Target, an XRE family transcriptional regulator from Desulfovibrio (possibly a single domain of it): MLRSNLKKIMNEKKVTYKELEARTGLSSQTITRARNHLIIECRMSTLLNIAQALDVKVKDLFSE

Starting binder, an antibody Fv: VH: QVQLVQSGAEVKKPGASVKVSCKASGYISPSSILHWVRQAPGQGLEWIGEFWPYFGKANYNEKFKSKATMTVDTSTNTAYMELSSLRSEDTAVYYCASKRYRVGPGGFNYWGQGTLVTVSS VL: DIQMTQSPSSLSASVGDRVTITCSASSSVYNLYWYQQKPGKAPKLLIYDASKLQSGVPSRFSGSGSGTDYTFTISSLQPEDIATYYCQQFYLVSFTFGQGTKVEIK

The predicted pose of the binder on its target:
């Protein structure tokens, strides 16, 4: 099962929803989906946007 | 290793425009966000904005939103910043900067050498 | 915007002295950085995430703090450390530098 690591990464880097929304232009709804099992439904471009904003690789956002 | 090389010094009259370039000597990846920072003579550092090459998107410091326009030409690995309606208080050294992905979202560990823009009558 | 205030604005110290610079934010910040800038040169990143040393930076440089109050220390000042030092924060889309602290040798 694919797991999202986004919540963990945001906590480790002390990045809030508000900061991520401001940097990426994504909605809180989209960020919430990327923070849970619905990350599989996110566009790869959405995940790239998030990865750039957090200074991580796209592959770091999820795990099997 | 990335080196950022900027265009040469400029002297402009008030009301003119200037376009400063910043050429990277290495690969600019889609995750390489380009920043611009200025420093007026004898003063501190002031962030102007950032450009996101993958999305073609810029985020500006509100103070500079109507003054600066940032772009990147990915075919030449060159970032540009155009400053419009120049005034004497725009006299400063302008730096481009970027980061390695391991210093967090806001740190800058690669800097250009700076470009002096002098605005005088 | 979060304002960053450094203290002192300038200082003079002897070689070997311990030098301490503080940086106060108008509200809590999470991403704090310290830079060294020598005259005529671009800034150089020394410390990220408040306390982590950038690769290649001598161990005499250190940082600490959280929330609104941060400290930068040079444990034993060397002649090559003459520079202006800046703190910098990131929060939301705000990137703000302190006004700088000029360090000189007596």
């Amino acid at each position: 099962m694919l797991r999202s690591n986004l919540k963990k990464i945001m906590n480790e880097k002390k990045v809030t929803y508000k900061e991520l929304e401001a940097r990426t232009g994504l909605s809180s709804q989209t960020i919430t989906r990327a923070r849970n099992h619905l990350i599989i439904e996110c566009r790869m471009s959405t995940l790239l946007n998030i990865a750039q904003a957090l200074d991580v690789k796209v592959k770091d956002l999820f795990s099997e | 290793q990335v080196q950022l090389v900027q265009s040469g010094a400029e002297v402009k009259k008030p009301g003119a425009s200037v376009k400063v370039s910043c050429k990277a000597s290495g690969y600019i990846s889609p995750s390489s966000i380009l920043h611009w920072v200025r420093q007026a003579p004898g003063q501190g550092l002031e962030w102007i904005g950032e450009f996101w090459p993958y999305f073609g998107k810029a985020n500006y410091n509100e103070k500079f939103k109507s003054k600066a326009t940032m772009t990147v030409d990915t075919s030449t690995n060159t970032a540009y910043m155009e400053l419009s309606s120049l005034r004497s208080e725009d006299t400063a050294v302008y730096y481009c900067a970027s980061k390695r992905y391991r210093v967090g979202p806001g740190g800058f560990n690669y800097w250009g050498q700076g470009t002096l823009v002098t605005v005088s009558s | 915007d979060i304002q960053m205030t450094q203290s002192p604005s300038s200082l003079s110290a002897s070689v070997g002295d311990r030098v301490t610079i503080t940086c106060s934010a108008s509200s809590s910040v999470y991403n704090l950085y310290w830079y060294q800038q020598k005259p005529g040169k671009a800034p150089k990143l020394l410390i990220y995430d408040a306390s982590k040393l950038q690769s290649g930076v001598p161990s005499r440089f250190s940082g600490s703090g959280s929330g609104t109050d941060y400290t930068f220390t040079i444990s034993s000042l060397q002649p090559e450390d003459i520079a202006t030092y800046y703190c910098q924060q990131f929060y939301l889309v705000s990137f703000t530098f302190g006004q700088g602290t000029k360090v000189e040798i007596k």

Heavy- and light-chain residues carry the prefixes H: and L:, and target residues carry none. Numbering is sequential along each chain. None of the binders was made or tested, and all structures and binding effects were computed.

The site was largely helical, with an adjoining loop bearing D55 and K57. In the starting model, H:E50 formed a salt bridge with R23 and H:K99 with D55. Aromatic residues of CDR-H2 covered L48, N49, Q52 and A53, while CDR-L3 lay against E19, A22 and R23.

Trial 1 combined H:S31V, H:Y54R, H:F55D and H:K99Q. H:S31 had grazed Q52, H:Y54 and H:F55 had rested on L48 and N49 respectively, and H:K99 had paired with D55. Judged against the starting sequence, the set conferred diminished predicted binding. No reliable pose emerged. Replacing two rings with charged groups while removing a salt bridge plausibly destabilized the interface, although the effects could not be separated.

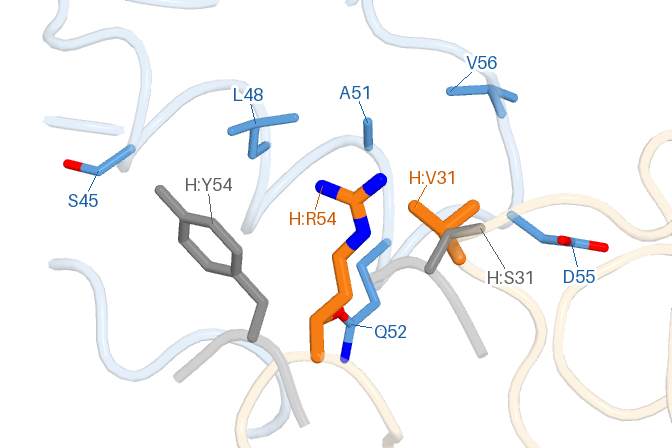
H:Y54R and H:S31V near S45, L48 and Q52, with old side chains in gray, new ones in orange and target residues in blue. Each close-up shows one of several predicted models, with close polar atoms joined by dashes; the description keeps to bonds found in a majority of the models.

Trial 2 introduced H:S31Y, L:Y30L, L:Y91I and L:L92I. H:S31 had lain at the edge of Q52, L:Y30 against K14, and L:Y91 and L:L92 against E19. These substitutions yielded a binder predicted to be equivalent to the parent sequence, meaning the best design so far, and were not kept. In a shifted pose, H:Y31 reached S45 and L48, L:L30 met K13, and L:I92 contacted V15, E19, R23 and A53. L:I91 had no stable partner and H:Y54 left L48, so gains and losses may have cancelled.

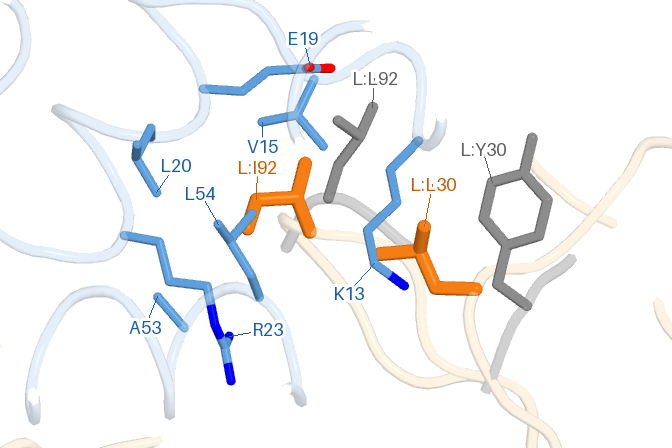
L:L92I and L:Y30L near K13, V15, E19 and R23, with the parent superposed on the new pose.

Trial 3 made the single substitution L:V93G, at a CDR-L3 valine that had packed against A22 and R23. Carrying it, the binder was predicted to bind worse than the parent sequence. The variant could not be placed confidently on the target. Glycine removes nonpolar surface and frees the backbone, so the valine probably supplied useful packing, loop stiffness or both.

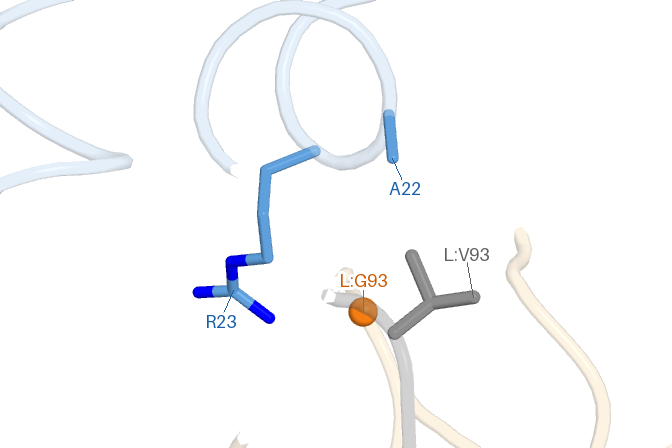
L:V93G beside A22 and R23, with the variant superposed on the parent pose.

Trial 4 combined H:I33D, H:E50Y, H:Y101N and H:V103R. H:I33 had lightly touched R23 and Q52, H:E50 had paired with R23, H:Y101 had leaned on K57, and H:V103 had grazed D55. With these introduced, the predicted affinity fell. The model gave no dependable pose. Loss of the charge partner for R23 was one possible cause, but it was not isolated.

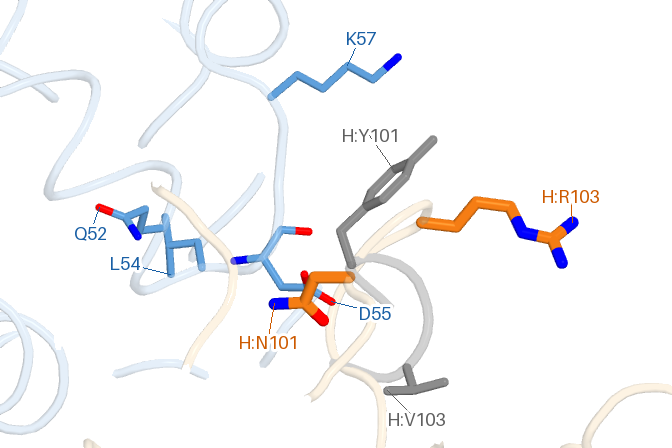
H:Y101N and H:V103R near Q52, D55 and K57, with the variant superposed on the parent pose.

Trial 5 introduced H:W52R, H:R102D, L:N31Q and L:Y91R. H:W52 had covered R23, Q52 and A53, the H:R102 backbone had hydrogen-bonded to D55, L:Y91 had rested on E19, and L:N31 had lacked a stable contact. The variant was predicted to bind better than the parent sequence, which it replaced.

The pose shifted, and H:R52 hydrogen-bonded to N49 and Q52, although it lay close to the like charge of R23. The H:D102 backbone bonded to Q52, L:R91 formed a salt bridge with E19, and L:Q31 just reached D55. H:S31 and H:I33 also settled against L48 and Q52 respectively. Arginine offers several hydrogen-bond donors, which may have suited the two target amides better than tryptophan did, but the gain belonged to the set as a whole.

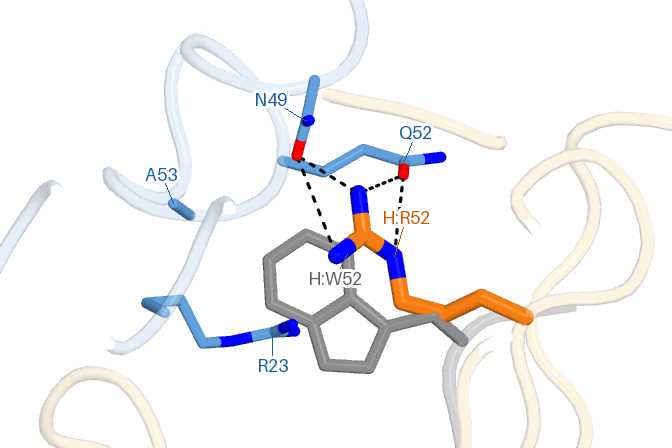
H:W52R among R23, N49, Q52 and A53.

Trial 6 applied L:R91K to the arginine that had paired with E19. Given this substitution, the variant was expected to equal the parent sequence in binding, and the arginine was retained. L:K91 made no persistent contact, and H:S31 left L48. The salt bridge with E19 therefore appeared to contribute little.

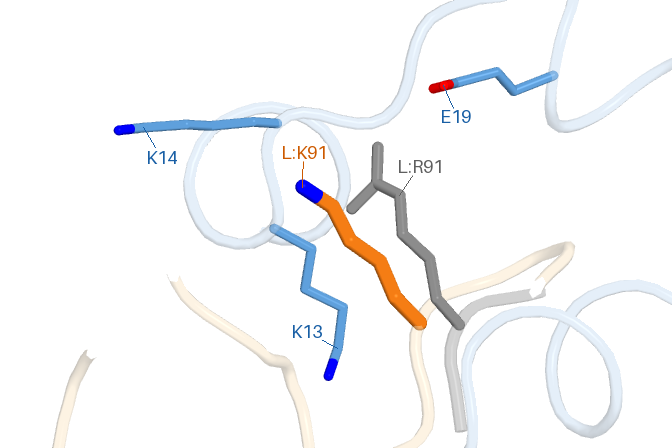
L:R91K near K13, K14 and E19.

Trial 7 combined H:Y54F, H:R100S, H:G106D and L:L92A. H:Y54 had lain against S45, H:R100 had held no stable contact, and H:G106 had grazed D55. L:L92 had packed against V15, E19 and A53, with its backbone bonded to R23. Judged against the parent sequence, the set conferred improved predicted binding and was carried forward.

H:F54 covered both S45 and L48, consistent with a nonpolar ring suiting the leucine. L:A92 kept only the backbone bond, H:S100 stayed free, and H:D106 lightly touched K57. The unchanged H:Y101 now packed against Q52 and D55 and hydrogen-bonded to D55, while backbone bonds from H:D102 to Q52 and from H:G104 to V56 disappeared. A rearrangement of CDR-H3 may thus have contributed.

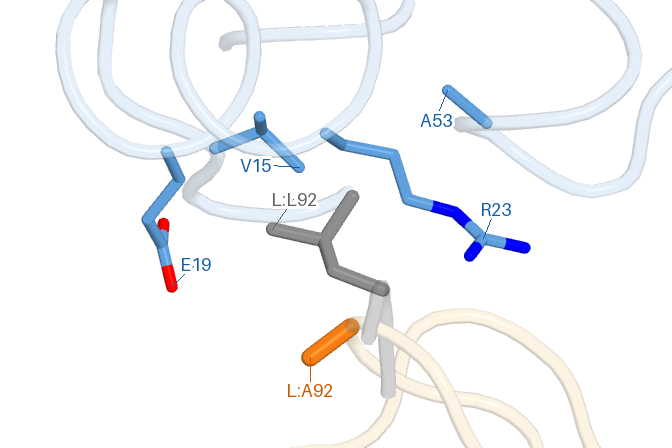
L:L92A near V15, E19, R23 and A53.

Trial 8 introduced H:F54M, H:K99S, H:S100G and H:G104S. H:F54 had covered S45 and L48, H:K99 had paired with D55, H:S100 had been free, and the H:G104 backbone had bonded to K57. Together they yielded a looser predicted binder. H:S104 bonded to the D55 backbone and touched V56, but the other new residues made no stable contact, and H:Y101 lost its hold on D55. The losses at L48 and D55 probably outweighed the additions.

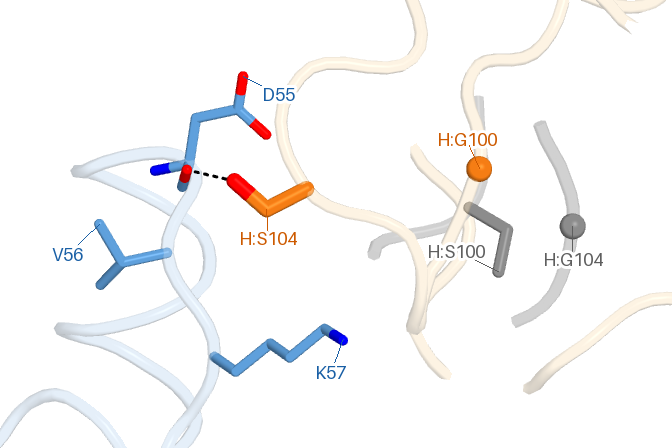
H:G104S and H:S100G with D55, V56 and K57, the parent superposed on the new pose.

Trial 9 applied H:D106E to a CDR-H3 aspartate that had only brushed K57. Carrying it, the binder was modelled as binding worse than the parent sequence. H:E106 found no steady partner, H:Y101 stopped packing against D55, and the H:P105 backbone lost its bond to K57. Because the charge was conserved, the longer side chain may have disturbed the seating of the loop.

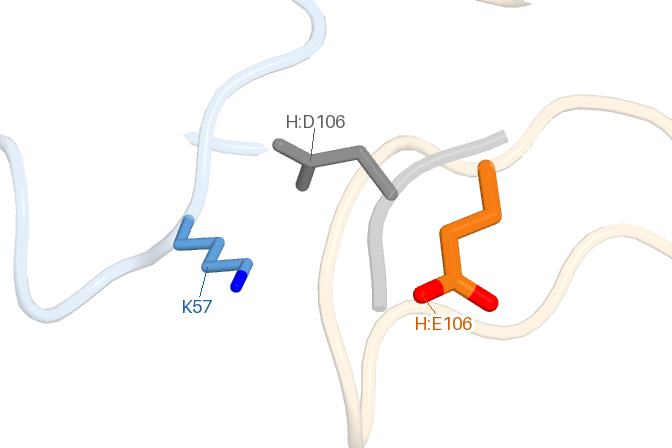
H:D106E shown with K57.

Trial 10 combined H:E50R, H:F54Y, H:F55L and H:D102V. H:E50 had paired with R23, the two phenylalanines had together covered S45, L48 and N49, and H:D102 had grazed K57. With these introduced, the predicted affinity fell sharply. In a shifted pose, H:R50 paired with D55 and bonded to the Q52 backbone, H:Y54 touched L48, H:L55 met T24 and N49, and H:V102 made a main-chain bond with K59. L:Y30 came away from K13 and V15, and L:Q31 lost its packing against D55. Charge reversal opposite R23 may have displaced the binder, although the other substitutions could have contributed.

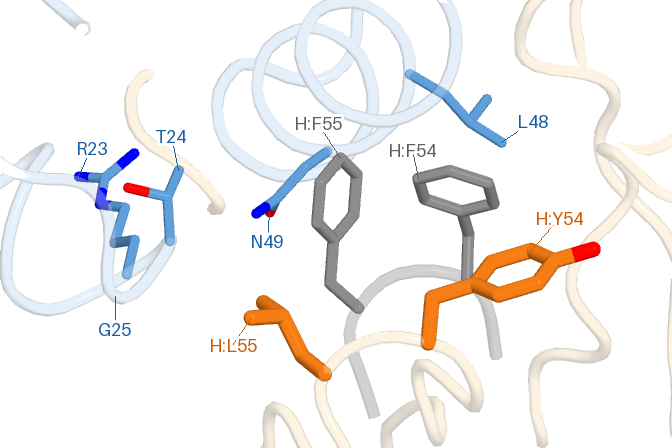
H:F55L and H:F54Y near T24, L48 and N49, with the parent superposed on the new pose.

Trial 11 made the substitution H:Y101D. The tyrosine had packed against Q52 and D55, hydrogen-bonded to D55 and shared a main-chain bond with V58. Computed binding was worse than that of the parent sequence. H:D101 formed a salt bridge with K57, but H:P105 lost its bond to that residue, and L:Y30 lost contacts with K13 and V15. The new ion pair apparently could not replace the ring and its hydrogen bonding.

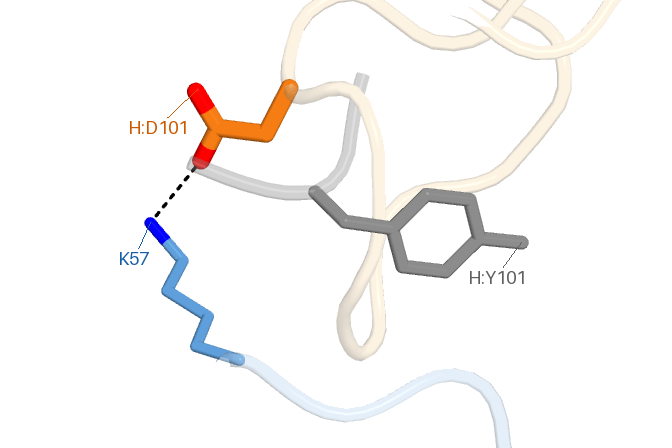
H:Y101D beside K57, with the parent superposed on the new pose.

Trial 12 introduced H:S100P, H:Y101R, L:Y30D and L:F95L. H:Y101 had engaged Q52, D55 and V58, L:Y30 had contacted K13 and V15, and the other two had lacked stable partners. Given these substitutions, the variant was expected to fall short of the parent sequence in binding. The pose moved, and of the new residues only L:D30 engaged the target, pairing with K13. L:Q31 and L:Y33 lost contacts with D55. Removal of the tyrosines was a plausible cause, as was a loop distortion from the proline.

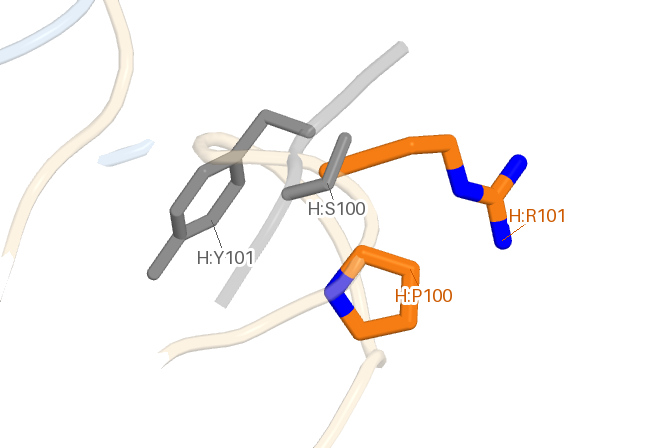
H:Y101R and H:S100P, with the parent superposed on the new pose and no target residue near enough to draw.

Trial 13 applied H:Y101S alone, again replacing the tyrosine that had engaged Q52, D55 and V58. Judged against the parent sequence, it conferred diminished predicted binding. H:S101 made no lasting contact, and the backbone bonds from H:P105 to K57 and from L:Y30 to K13 were lost. A hydroxyl seemed insufficient without the reach and packing surface of the ring.

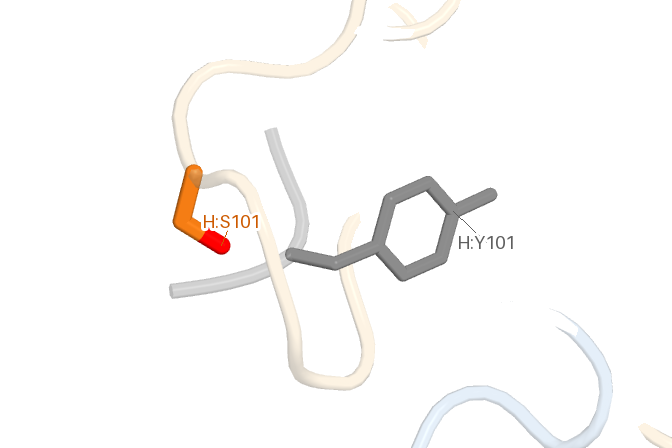
H:Y101S, with the parent superposed on the new pose and no target residue within drawing range.

Trial 14 made the substitution L:Y33R, at a CDR-L1 tyrosine that had hydrogen-bonded to D55. Applied to this binder, it yielded looser predicted binding. L:R33 formed a salt bridge with D55, but hydrogen bonds from H:R52 to Q52 and from the L:Y30 backbone to K13 disappeared. Since D55 already paired with H:K99, a second cation may have added too little to offset these losses.

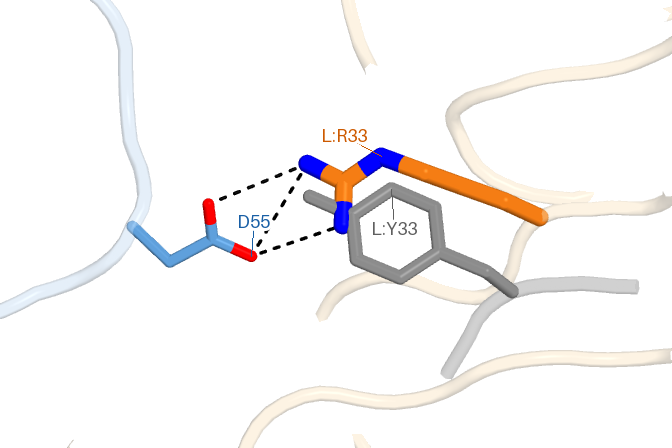
L:Y33R beside D55.

Trial 15 applied H:P53Y to a CDR-H2 proline that had made no stable target contact. Carrying it, the binder was predicted to bind better than the parent sequence, and the substitution was kept. H:Y53 also had no steady partner, so the contacts did not explain the result. An indirect effect on the loop presenting H:R52, H:F54 and H:F55 was possible.

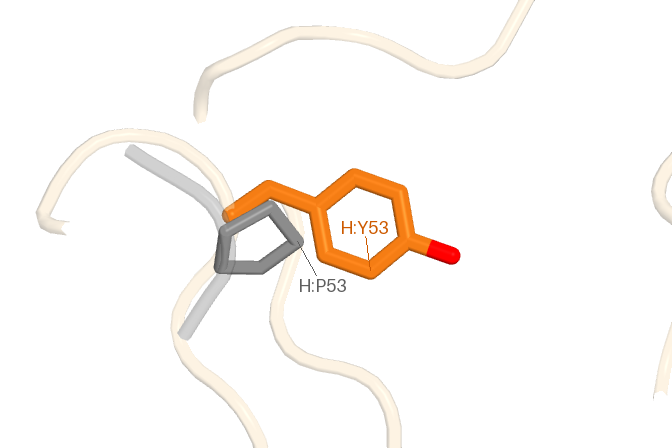
H:P53Y, with no target residue near enough to draw.

The best design overall combined the substitutions of trials 5, 7 and 15: VH: QVQLVQSGAEVKKPGASVKVSCKASGYISPSSILHWVRQAPGQGLEWIGEFRYFFGKANYNEKFKSKATMTVDTSTNTAYMELSSLRSEDTAVYYCASKSYDVGPDGFNYWGQGTLVTVSS VL: DIQMTQSPSSLSASVGDRVTITCSASSSVYQLYWYQQKPGKAPKLLIYDASKLQSGVPSRFSGSGSGTDYTFTISSLQPEDIATYYCQQFRAVSFTFGQGTKVEIK

It was predicted to bind far better than the starting sequence, and its interface was modelled with moderate confidence.

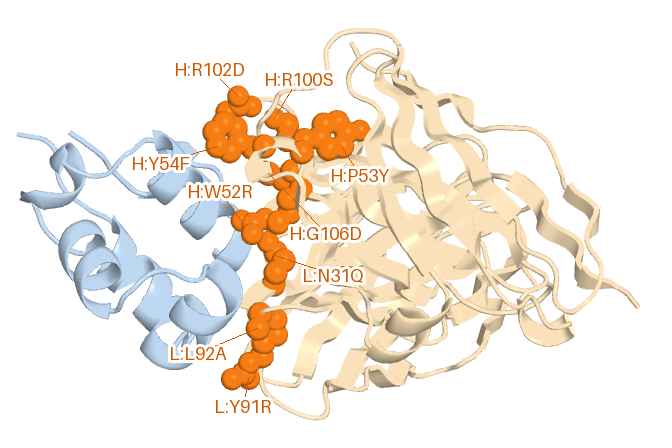
The whole final complex, with the target in pale blue, the binder in pale orange and side chains that differ from the start as orange spheres.

Overall, the predictions favored a binder that surrounded D55 with complementary partners: a cation at H:99, neutral hydrogen-bonding side chains at L:31 and L:33, and a tyrosine at H:101 that both packed and bonded. Along the helix from S45 to Q52, they favored nonpolar rings at H:54 and H:55 and a long hydrogen-bond donor at H:52. R23 was best met by an acid at H:50 and a valine at L:93, while L:92 could be small because it bonded through its backbone. Single substitutions supported H:Y53, H:Y101, H:D106, L:Y33 and L:V93 over the alternatives tried, whereas the other preferences rested on grouped changes. L:91 accepted either arginine or lysine.

The predictions disfavored replacing the H:101 ring with a small or charged residue, reducing L:93 to glycine and lengthening the acid at H:106. Sets that removed the salt bridge of H:E50 or H:K99 also fared poorly. A new salt bridge was no assurance of better predicted binding, particularly when it came at the expense of existing packing and hydrogen bonds.